# Designing a minibinder against an N-acetyltransferase domain protein

The target is an N-acetyltransferase domain-containing protein from Planctomycetota, and the sequence used may be just one domain of it.

Target sequence: MRPRLWPDHQLQMSGVRGLPKDLQPDRRGITMTEPTIRLADLETNDDLKAVIELIAEFKALDGEELTWPQRLGLADQLRRMAAFVLLAIRDDSVIGMLIAQRTMGSFTGLPSCNVHDLYLVEDARQGGLGTRMMTACADQARAMGCGKITLEVNADNTPALALYRSLGFDVPEGSVEGAGPQGATYYVKCPLD

The starting design, a 63-residue minibinder: MIYNPNREFDALYEMFDYLLDALQSKRQELRAAGDGDEAERKTQAFLRELQRKAARVERRLRQ

In silico complex, binder last:
């Protein structure tokens, strides 16, 4: 199963697409603690559990439960895969994650960095944190020798498509201005220098 | 710093630590004792046993 990064909302807002409450000129004039971003240490139970509980929270938005046997299976996968996780942290709370993995780059001879999941809790979706997470992912991917970042995004997820276009991904022309077909996904790429 | 607003999740969450530690310890033990492929197969069998145990505990807590 491939989790969706921004499946049904502008940055996980409830039920409605295209209404960018978190994209308004926000209350940035109000002092807020700036989130930090770091690599998860998946050999520690604390970081591993934080990732799994964010996955569980993400599935719950779709009305699905992550069972405890499934949590164990995910923990094992995360420790055995060639993957990295970035955590977003504010006031000692984990408020977001990006899960990525190296994949083969057959045309360039350089691996690709595939973003499998990007999830931010609802009250963390303001202030450009998604951009910061993707930028940190690009930095990590470059350090690992990757030639590009890749991801899949639902064709009807216009807020995510707008974000990815602003970051240099090859989103389809017109896809941000009008929702794509329901049930379709786009595979999009961004070269790394 | 895992967010958990539900008391019943606290009990399952403490069980999670025990299960993660058990799996990691078993993997290390099996790797030290022999063939890497066999050790991994045995570790996966142990994971399935832990998953069955977790399923039973989860069912009890929901009753």
């Amino acid at each position: 199963m491939r989790p969706r990064l921004w499946p049904d909302h502008q940055l996980q807002m409830s039920g409605v697409r295209g209404l960018p409450k978190d994209l308004q000129p926000d209350r940035r004039g109000i002092t807020m603690t700036e989130p930090t971003i770091r690599l998860a240490d998946l050999e520690t139970n604390d970081d591993l559990k934080a990732v799994i509980e964010l996955i569980a929270e993400f599935k719950a938005l779709d009305g699905e439960e992550l069972t405890w046997p499934q949590r164990l299976g995910l923990a094992d996968q995360l420790r055995r895969m060639a993957a990295f996780v970035l955590l977003a942290i504010r006031d000692d709370s984990v408020i977001g994650m990006l899960i990525a993995q190296r994949t083969m780059g057959s045309f360039t001879g350089l691996p690709s960095c595939n973003v499998h999941d990007l999830y931010l809790v609802e009250d963390a979706r303001q202030g450009g944190l998604g951009t910061r997470m993707m930028t940190a992912c690009a930095d990590q991917a470059r350090a690992m020798g990757c030639g590009k970042i890749t991801l899949e995004v639902n064709a009807d997820n216009t807020p995510a498509l707008a974000l990815y276009r602003s970051l240099g991904f090859d989103v389809p022309e017109g896809s941000v201005e009008g929702a794509g077909p329901q049930g379709a996904t786009y595979y999009v790429k961004c070269p790394l220098d | 710093m895992i967010y958990n607003p539900n008391r019943e999740f606290d009990a399952l969450y403490e069980m999670f630590d025990y299960l993660l530690d058990a799996l990691q310890s078993k993997r290390q033990e099996l790797r030290a004792a022999g063939d890497g492929d066999e050790a991994e197969r045995k570790t996966q069998a142990f994971l399935r046993e832990l998953q069955r145990k977790a399923a039973r505990v989860e069912r009890r807590l929901r009753q």

The site is mostly helical. Target Trp68, Pro69 and Leu72 offer a nonpolar surface, flanked by polar residues such as Asn45, Lys49, Asp76 and Arg80. The binder meets it with two helices.

All structures and binding outcomes here are computed, and none has been checked by experiment. Each variant makes replacements in the running best, initially the starting design, and is compared with it.

## The binder's helices and N-terminal loop

Problem: What does Leu50Glu, in the second helix, do to binding?

Solution: The variant is predicted to bind more weakly and is dropped. Both side chains only graze target Leu72, though a carboxylate is probably a poorer neighbor for it. Elsewhere, binder Tyr13 gains a hydrogen bond to target Glu53, while binder Arg27 stops packing against target Arg80.

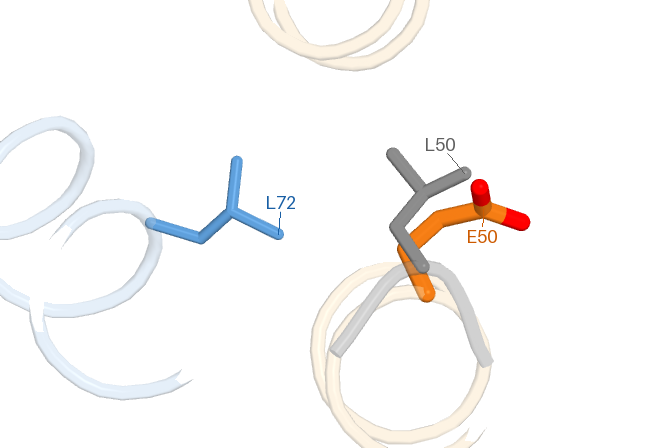
Leu50Glu beside target Leu72, with the old side chain gray, the new one orange and the target's residues blue. These views use one predicted model apiece and draw its polar contacts as dashes; a bond that most other predictions lack is treated as absent in the text.

Problem: How does Met1Pro/Glu58Lys, in the N-terminal loop and second helix, fare?

Solution: It is predicted to be severely damaging, and no reliable complex emerges. Met1 has no lasting target contact, whereas Glu58 lies against target Thr67 and Trp68 and hydrogen-bonds to the latter's backbone. That makes position 58 the likelier cause, though the replacements are not separated.

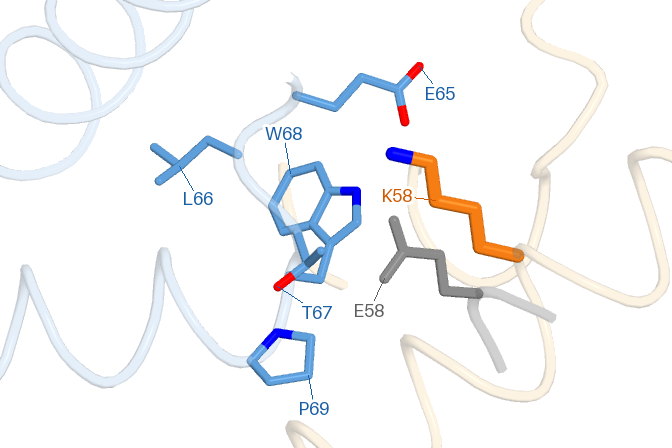
Glu58Lys overlaid on the earlier pose, with target Glu65, Trp68 and Pro69.

Problem: What follows from Leu19Met/Arg27Asn, both in the first helix?

Solution: The pair is predicted to be tolerated, without displacing the starting design. Methionine covers target Leu72 as leucine does. Asn27 gives up arginine's salt bridge to target Asp76 but also escapes the like charge of target Arg80, so the effects may cancel.

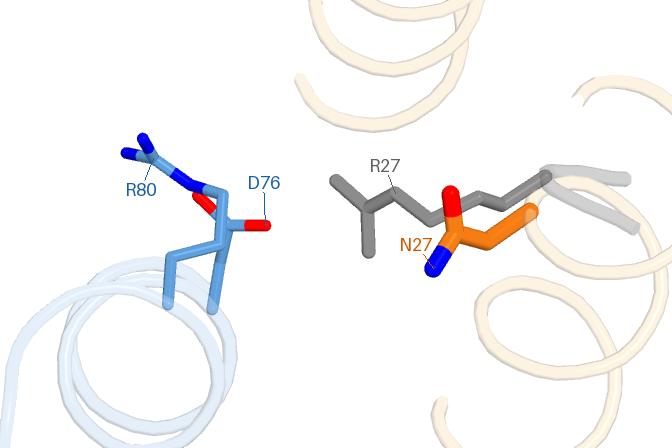
Arg27Asn with target Asp76 and Arg80.

Problem: What happens when Ala54Tyr enlarges a side chain on the second helix?

Solution: The variant is predicted to bind more tightly and becomes the running best. Alanine touches target Trp68 and Pro69. Tyrosine keeps both and reaches target Leu72, which binder Gln51 releases. A broad aromatic face plausibly suits this nonpolar patch.

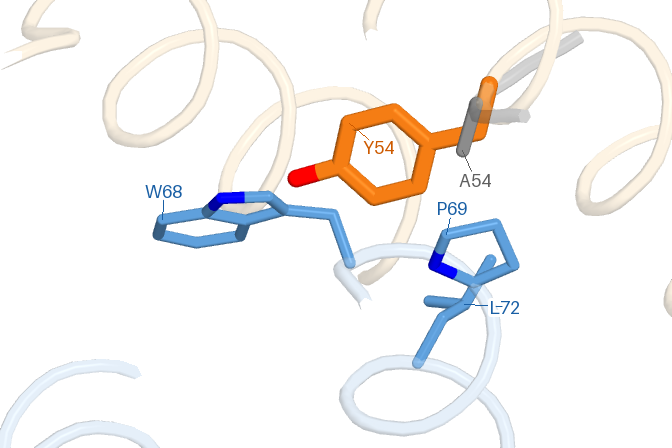
Ala54Tyr with target Trp68, Pro69 and Leu72.

Problem: How does the second helix take Glu40Leu/Arg62His?

Solution: The predicted effect is strongly negative, leaving no dependable binding pose. Glu40 pairs with target Arg80, and Arg62 with target Glu65. Leucine is uncharged and histidine mostly so, which suggests the loss of both salt bridges, in unknown shares, as the cause.

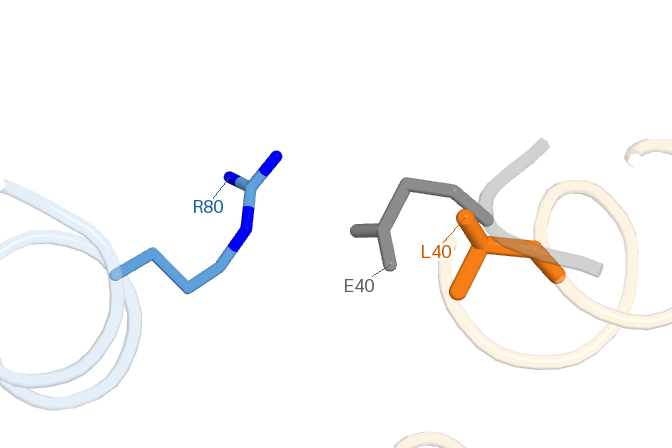
Glu40Leu overlaid on the earlier pose, with target Arg80.

Problem: Does Asn4Asp, in the N-terminal loop, matter?

Solution: Predicted binding is essentially unchanged, and the replacement is not kept. Neither residue holds a contact with the target, so the added charge has no evident partner.

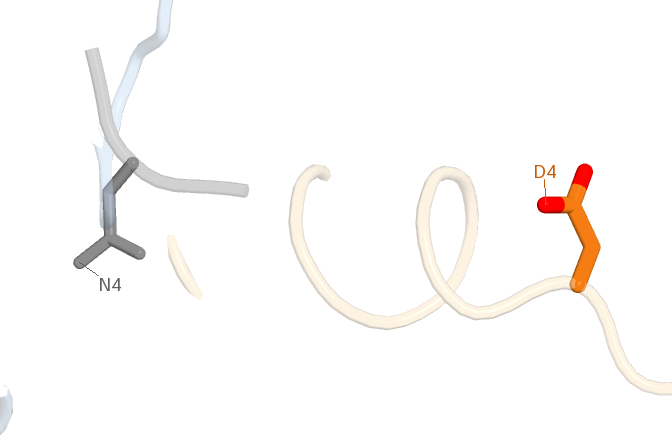
Asn4Asp, with the old binder overlaid on the new pose and no target residue near enough to draw.

Problem: What comes of Glu40Asp/Glu58Arg, both on the second helix?

Solution: The pair is predicted to be very damaging, with no credible pose. Aspartate may be too short to reach target Arg80 as Glu40 does. Arginine may disturb the packing and backbone hydrogen bond that Glu58 makes at target Trp68, even though it removes a like charge near target Glu65. Either could be responsible.

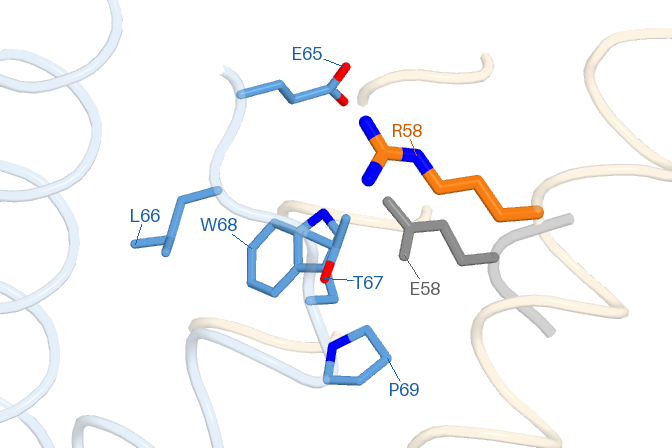
Glu58Arg overlaid on the earlier pose, with target Glu65, Trp68 and Pro69.

Problem: What does Gln51Arg do in the middle of the second helix?

Solution: It is predicted to be tolerated, and the running best stands. Like glutamine, arginine rests on target Pro69 and hydrogen-bonds to its backbone. A long hydrogen-bond donor seems sufficient, charged or not.

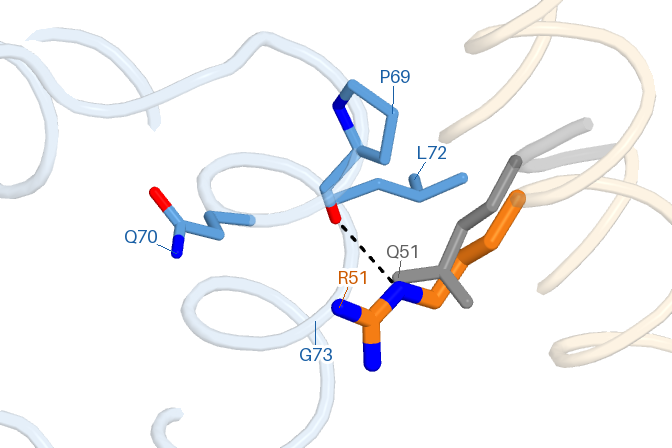
Gln51Arg with target Pro69, Gln70, Leu72 and Gly73.

## The first helix and its partners on the second

Problem: How does adding acids to the first helix with Tyr13Glu/Gln24Glu turn out?

Solution: The predicted effect is positive, and both replacements are carried forward. Glu13 keeps tyrosine's contact with target Trp68 but loses that with Lys49. Gln24 skims target Glu43, whereas Glu24 sits near the like charge of target Asp76. Neither change explains the gain. Binder Leu20 shifts from target Asn45 toward Ala75 and Arg79, so altered seating may contribute.

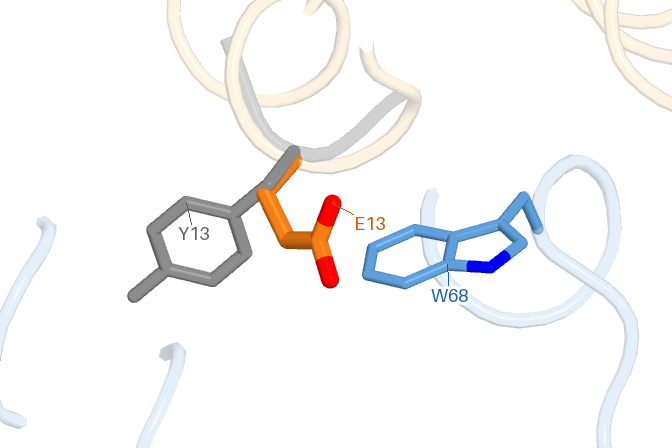
Tyr13Glu with target Trp68, the old binder overlaid on the new pose.

Problem: What is the result of Leu20Ser/Glu58Arg, one replacement on each helix?

Solution: The variant is predicted to bind far more weakly and finds no convincing pose. Small, polar serine is unlikely to fill Leu20's place against target Leu72, Ala75 and Arg79. Glu58, which lies on target Trp68, changes too, so the loss cannot be pinned on serine.

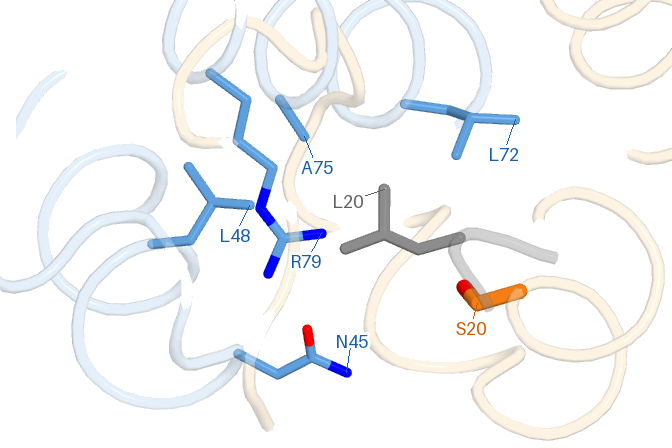
Leu20Ser overlaid on the earlier pose, with target Asn45, Leu48, Leu72, Ala75 and Arg79.

Problem: What does Phe16Gln/Leu19Ile do on the first helix?

Solution: The pair is predicted to be advantageous and enters the running best. Phe16 spreads over target Lys49, Trp68, Arg71, Leu72 and Ala75, while Gln16 keeps only Lys49. However, Ile19 adds target Trp68 to leucine's contact with Leu72. Binder Met15 also reaches that tryptophan as Leu12 and Glu13 leave it. Removing the bulky ring may let the helix settle differently, but the credit belongs to the pair.

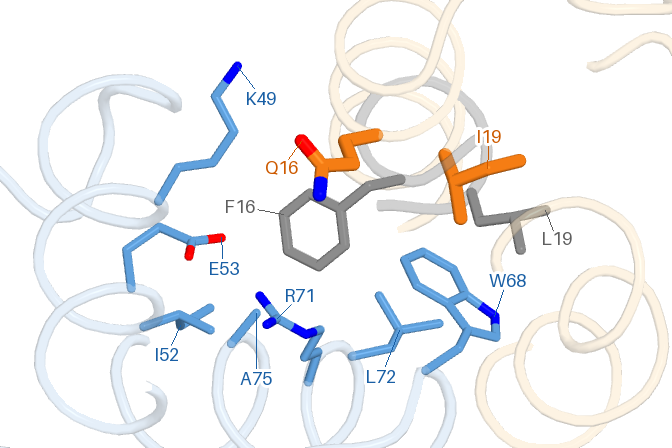
Phe16Gln/Leu19Ile with target Lys49, Trp68, Arg71, Leu72 and Ala75.

Problem: What happens when Glu13Ala/Asp21Asn removes acids from the first helix?

Solution: The predicted effect is strongly negative. Position 13 makes only marginal contact before and after, and Asn21 keeps aspartate's hydrogen bond to target Asn45, so local contacts explain little. The effect may be indirect: binder Met15 and Ile19 leave target Trp68, and binder Leu50 loses its backbone hydrogen bond to it.

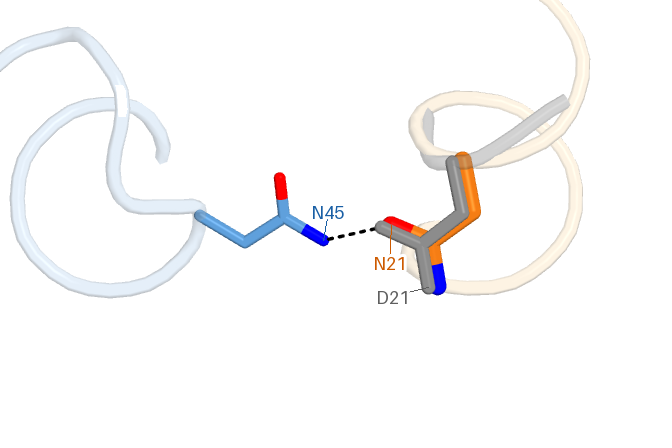
Asp21Asn with target Asn45.

Problem: How does the chemically conservative Ile19Leu/Glu40Asp, spanning both helices, fare?

Solution: It is predicted to be highly damaging, and no trustworthy pose remains. Leucine branches differently and may not reproduce isoleucine's fit against target Trp68 and Leu72. Shortening Glu40 again threatens the salt bridge to target Arg80. Their separate costs are unknown.

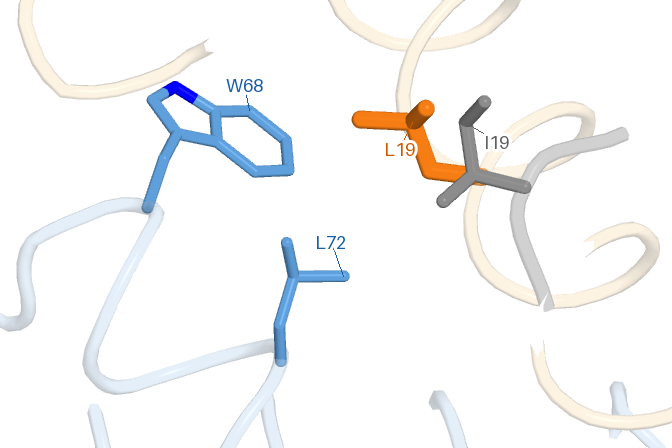
Ile19Leu with target Trp68 and Leu72.

## The surface from target Glu65 to Arg80

Problem: What does Arg62Val do near the end of the second helix?

Solution: The variant is predicted to bind much more weakly. Here Arg62 lies near the like charge of target Arg71, and valine has no stable contact, so the local change does not account for the loss. Binder Leu50's backbone hydrogen bond to target Trp68 disappears, as does binder Arg27's packing on target Arg80, hinting at a wider shift.

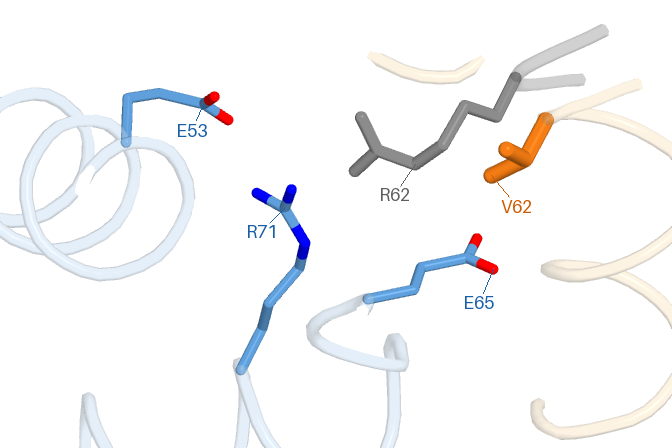
Arg62Val with target Glu53, Glu65 and Arg71.

Problem: What follows from Ile19Leu/Arg27Glu on the first helix?

Solution: The pair is predicted to be very damaging. Leu19 retains target Leu72 but loses Trp68, and Glu27 lacks arginine's contacts with target Asp76 and Arg80. Binder Leu50 also loses its backbone hydrogen bond. Since the earlier variant with Asn27 is tolerated, the missing salt bridge seems an incomplete explanation. The fit of Leu19, or an acid near target Asp76, may matter.

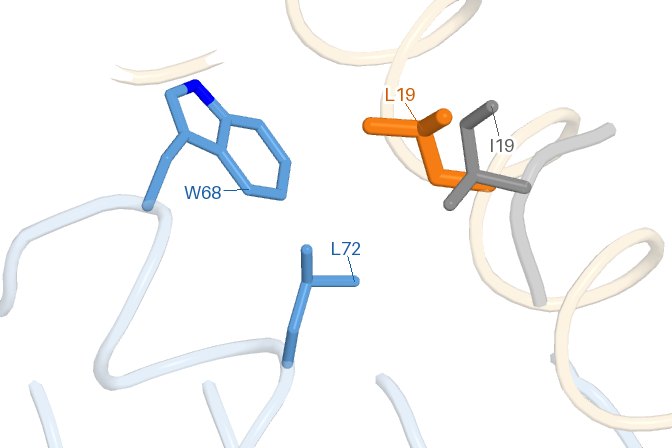
Ile19Leu with target Trp68 and Leu72.

Problem: What does Tyr54Leu, exchanging a ring for a branched chain on the second helix, bring?

Solution: Its predicted effect is strongly negative. Leucine touches target Trp68, Pro69 and Leu72, where tyrosine by now touches only Trp68. Yet binder Met15, Ile19 and the Leu50 backbone all lose their hold on that tryptophan. The aromatic ring probably supports this arrangement in a way that greasy bulk alone cannot.

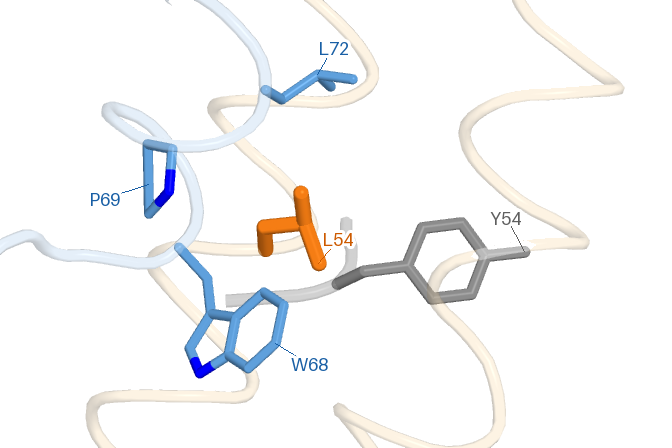
Tyr54Leu with target Trp68, Pro69 and Leu72.

Problem: How does Gln16Phe/Tyr54Ala, restoring a starting residue on each helix, compare?

Solution: It is predicted to bind more weakly and is set aside. Phe16 adds target Ile52, Trp68, Arg71 and Leu72 to glutamine's contact with Lys49, while position 54 trades target Trp68 for Pro69. Binder Ile19 and the Leu50 backbone again lose Trp68. Broader contact at 16 apparently does not make up for this.

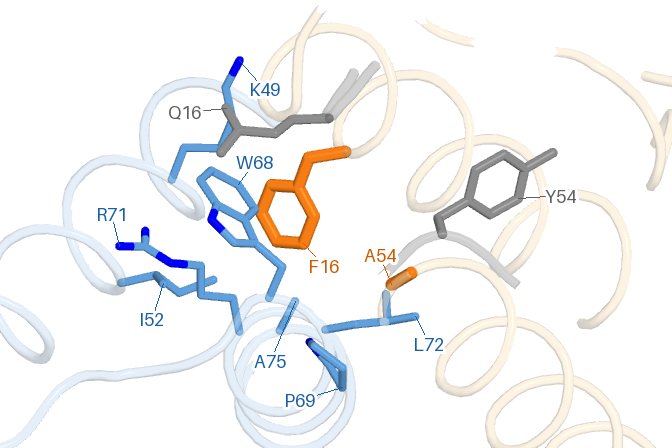
Gln16Phe/Tyr54Ala with target Lys49, Ile52, Trp68, Pro69, Arg71, Leu72 and Ala75.

## The whole interface

The best design overall carries Tyr13Glu/Phe16Gln/Leu19Ile/Gln24Glu/Ala54Tyr. It is predicted to bind far more tightly than the start, with a confidently modelled interface.

Final sequence: MIYNPNREFDALEEMQDYILDALESKRQELRAAGDGDEAERKTQAFLRELQRKYARVERRLRQ

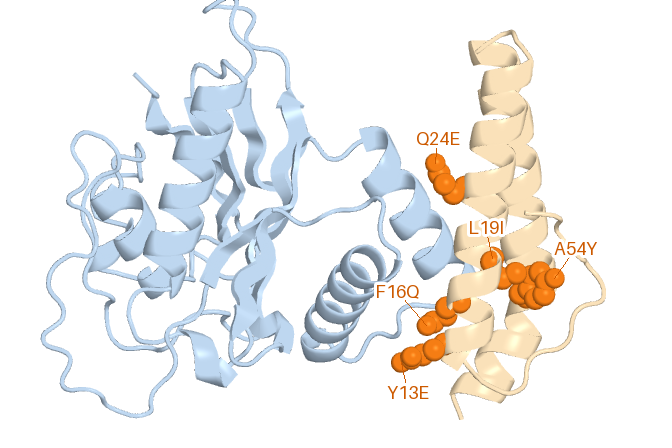
The final complex, with the target pale blue, the binder pale orange and side chains that differ from the start as orange spheres.

The predictions favor a binder that surrounds target Trp68 and Leu72. An aromatic residue at binder position 54 has the most direct support. Gln16 with Ile19 is favored as a pair, alongside nonpolar Met15, Leu47 and Leu50, and Leu20 covers target Asn45, Leu48 and Lys49.

Around this core, binder Asp17 and Glu40 form salt bridges with target Lys49 and Arg80. Binder Asp21, Gln44 and Gln51 hydrogen-bond to target Asn45, Asp76 and the Pro69 backbone. Glu13 and Glu24 are favored together, for unclear reasons, while position 4 accepts aspartate and position 51 arginine.

The predictions argue against Glu50, Leu54 and Val62. Replacing Glu40, introducing a positive charge at 58 and returning to Leu19 also look risky, though these occur only alongside other replacements. Above all, they favor preserving the arrangement around target Trp68 over simply adding contacts.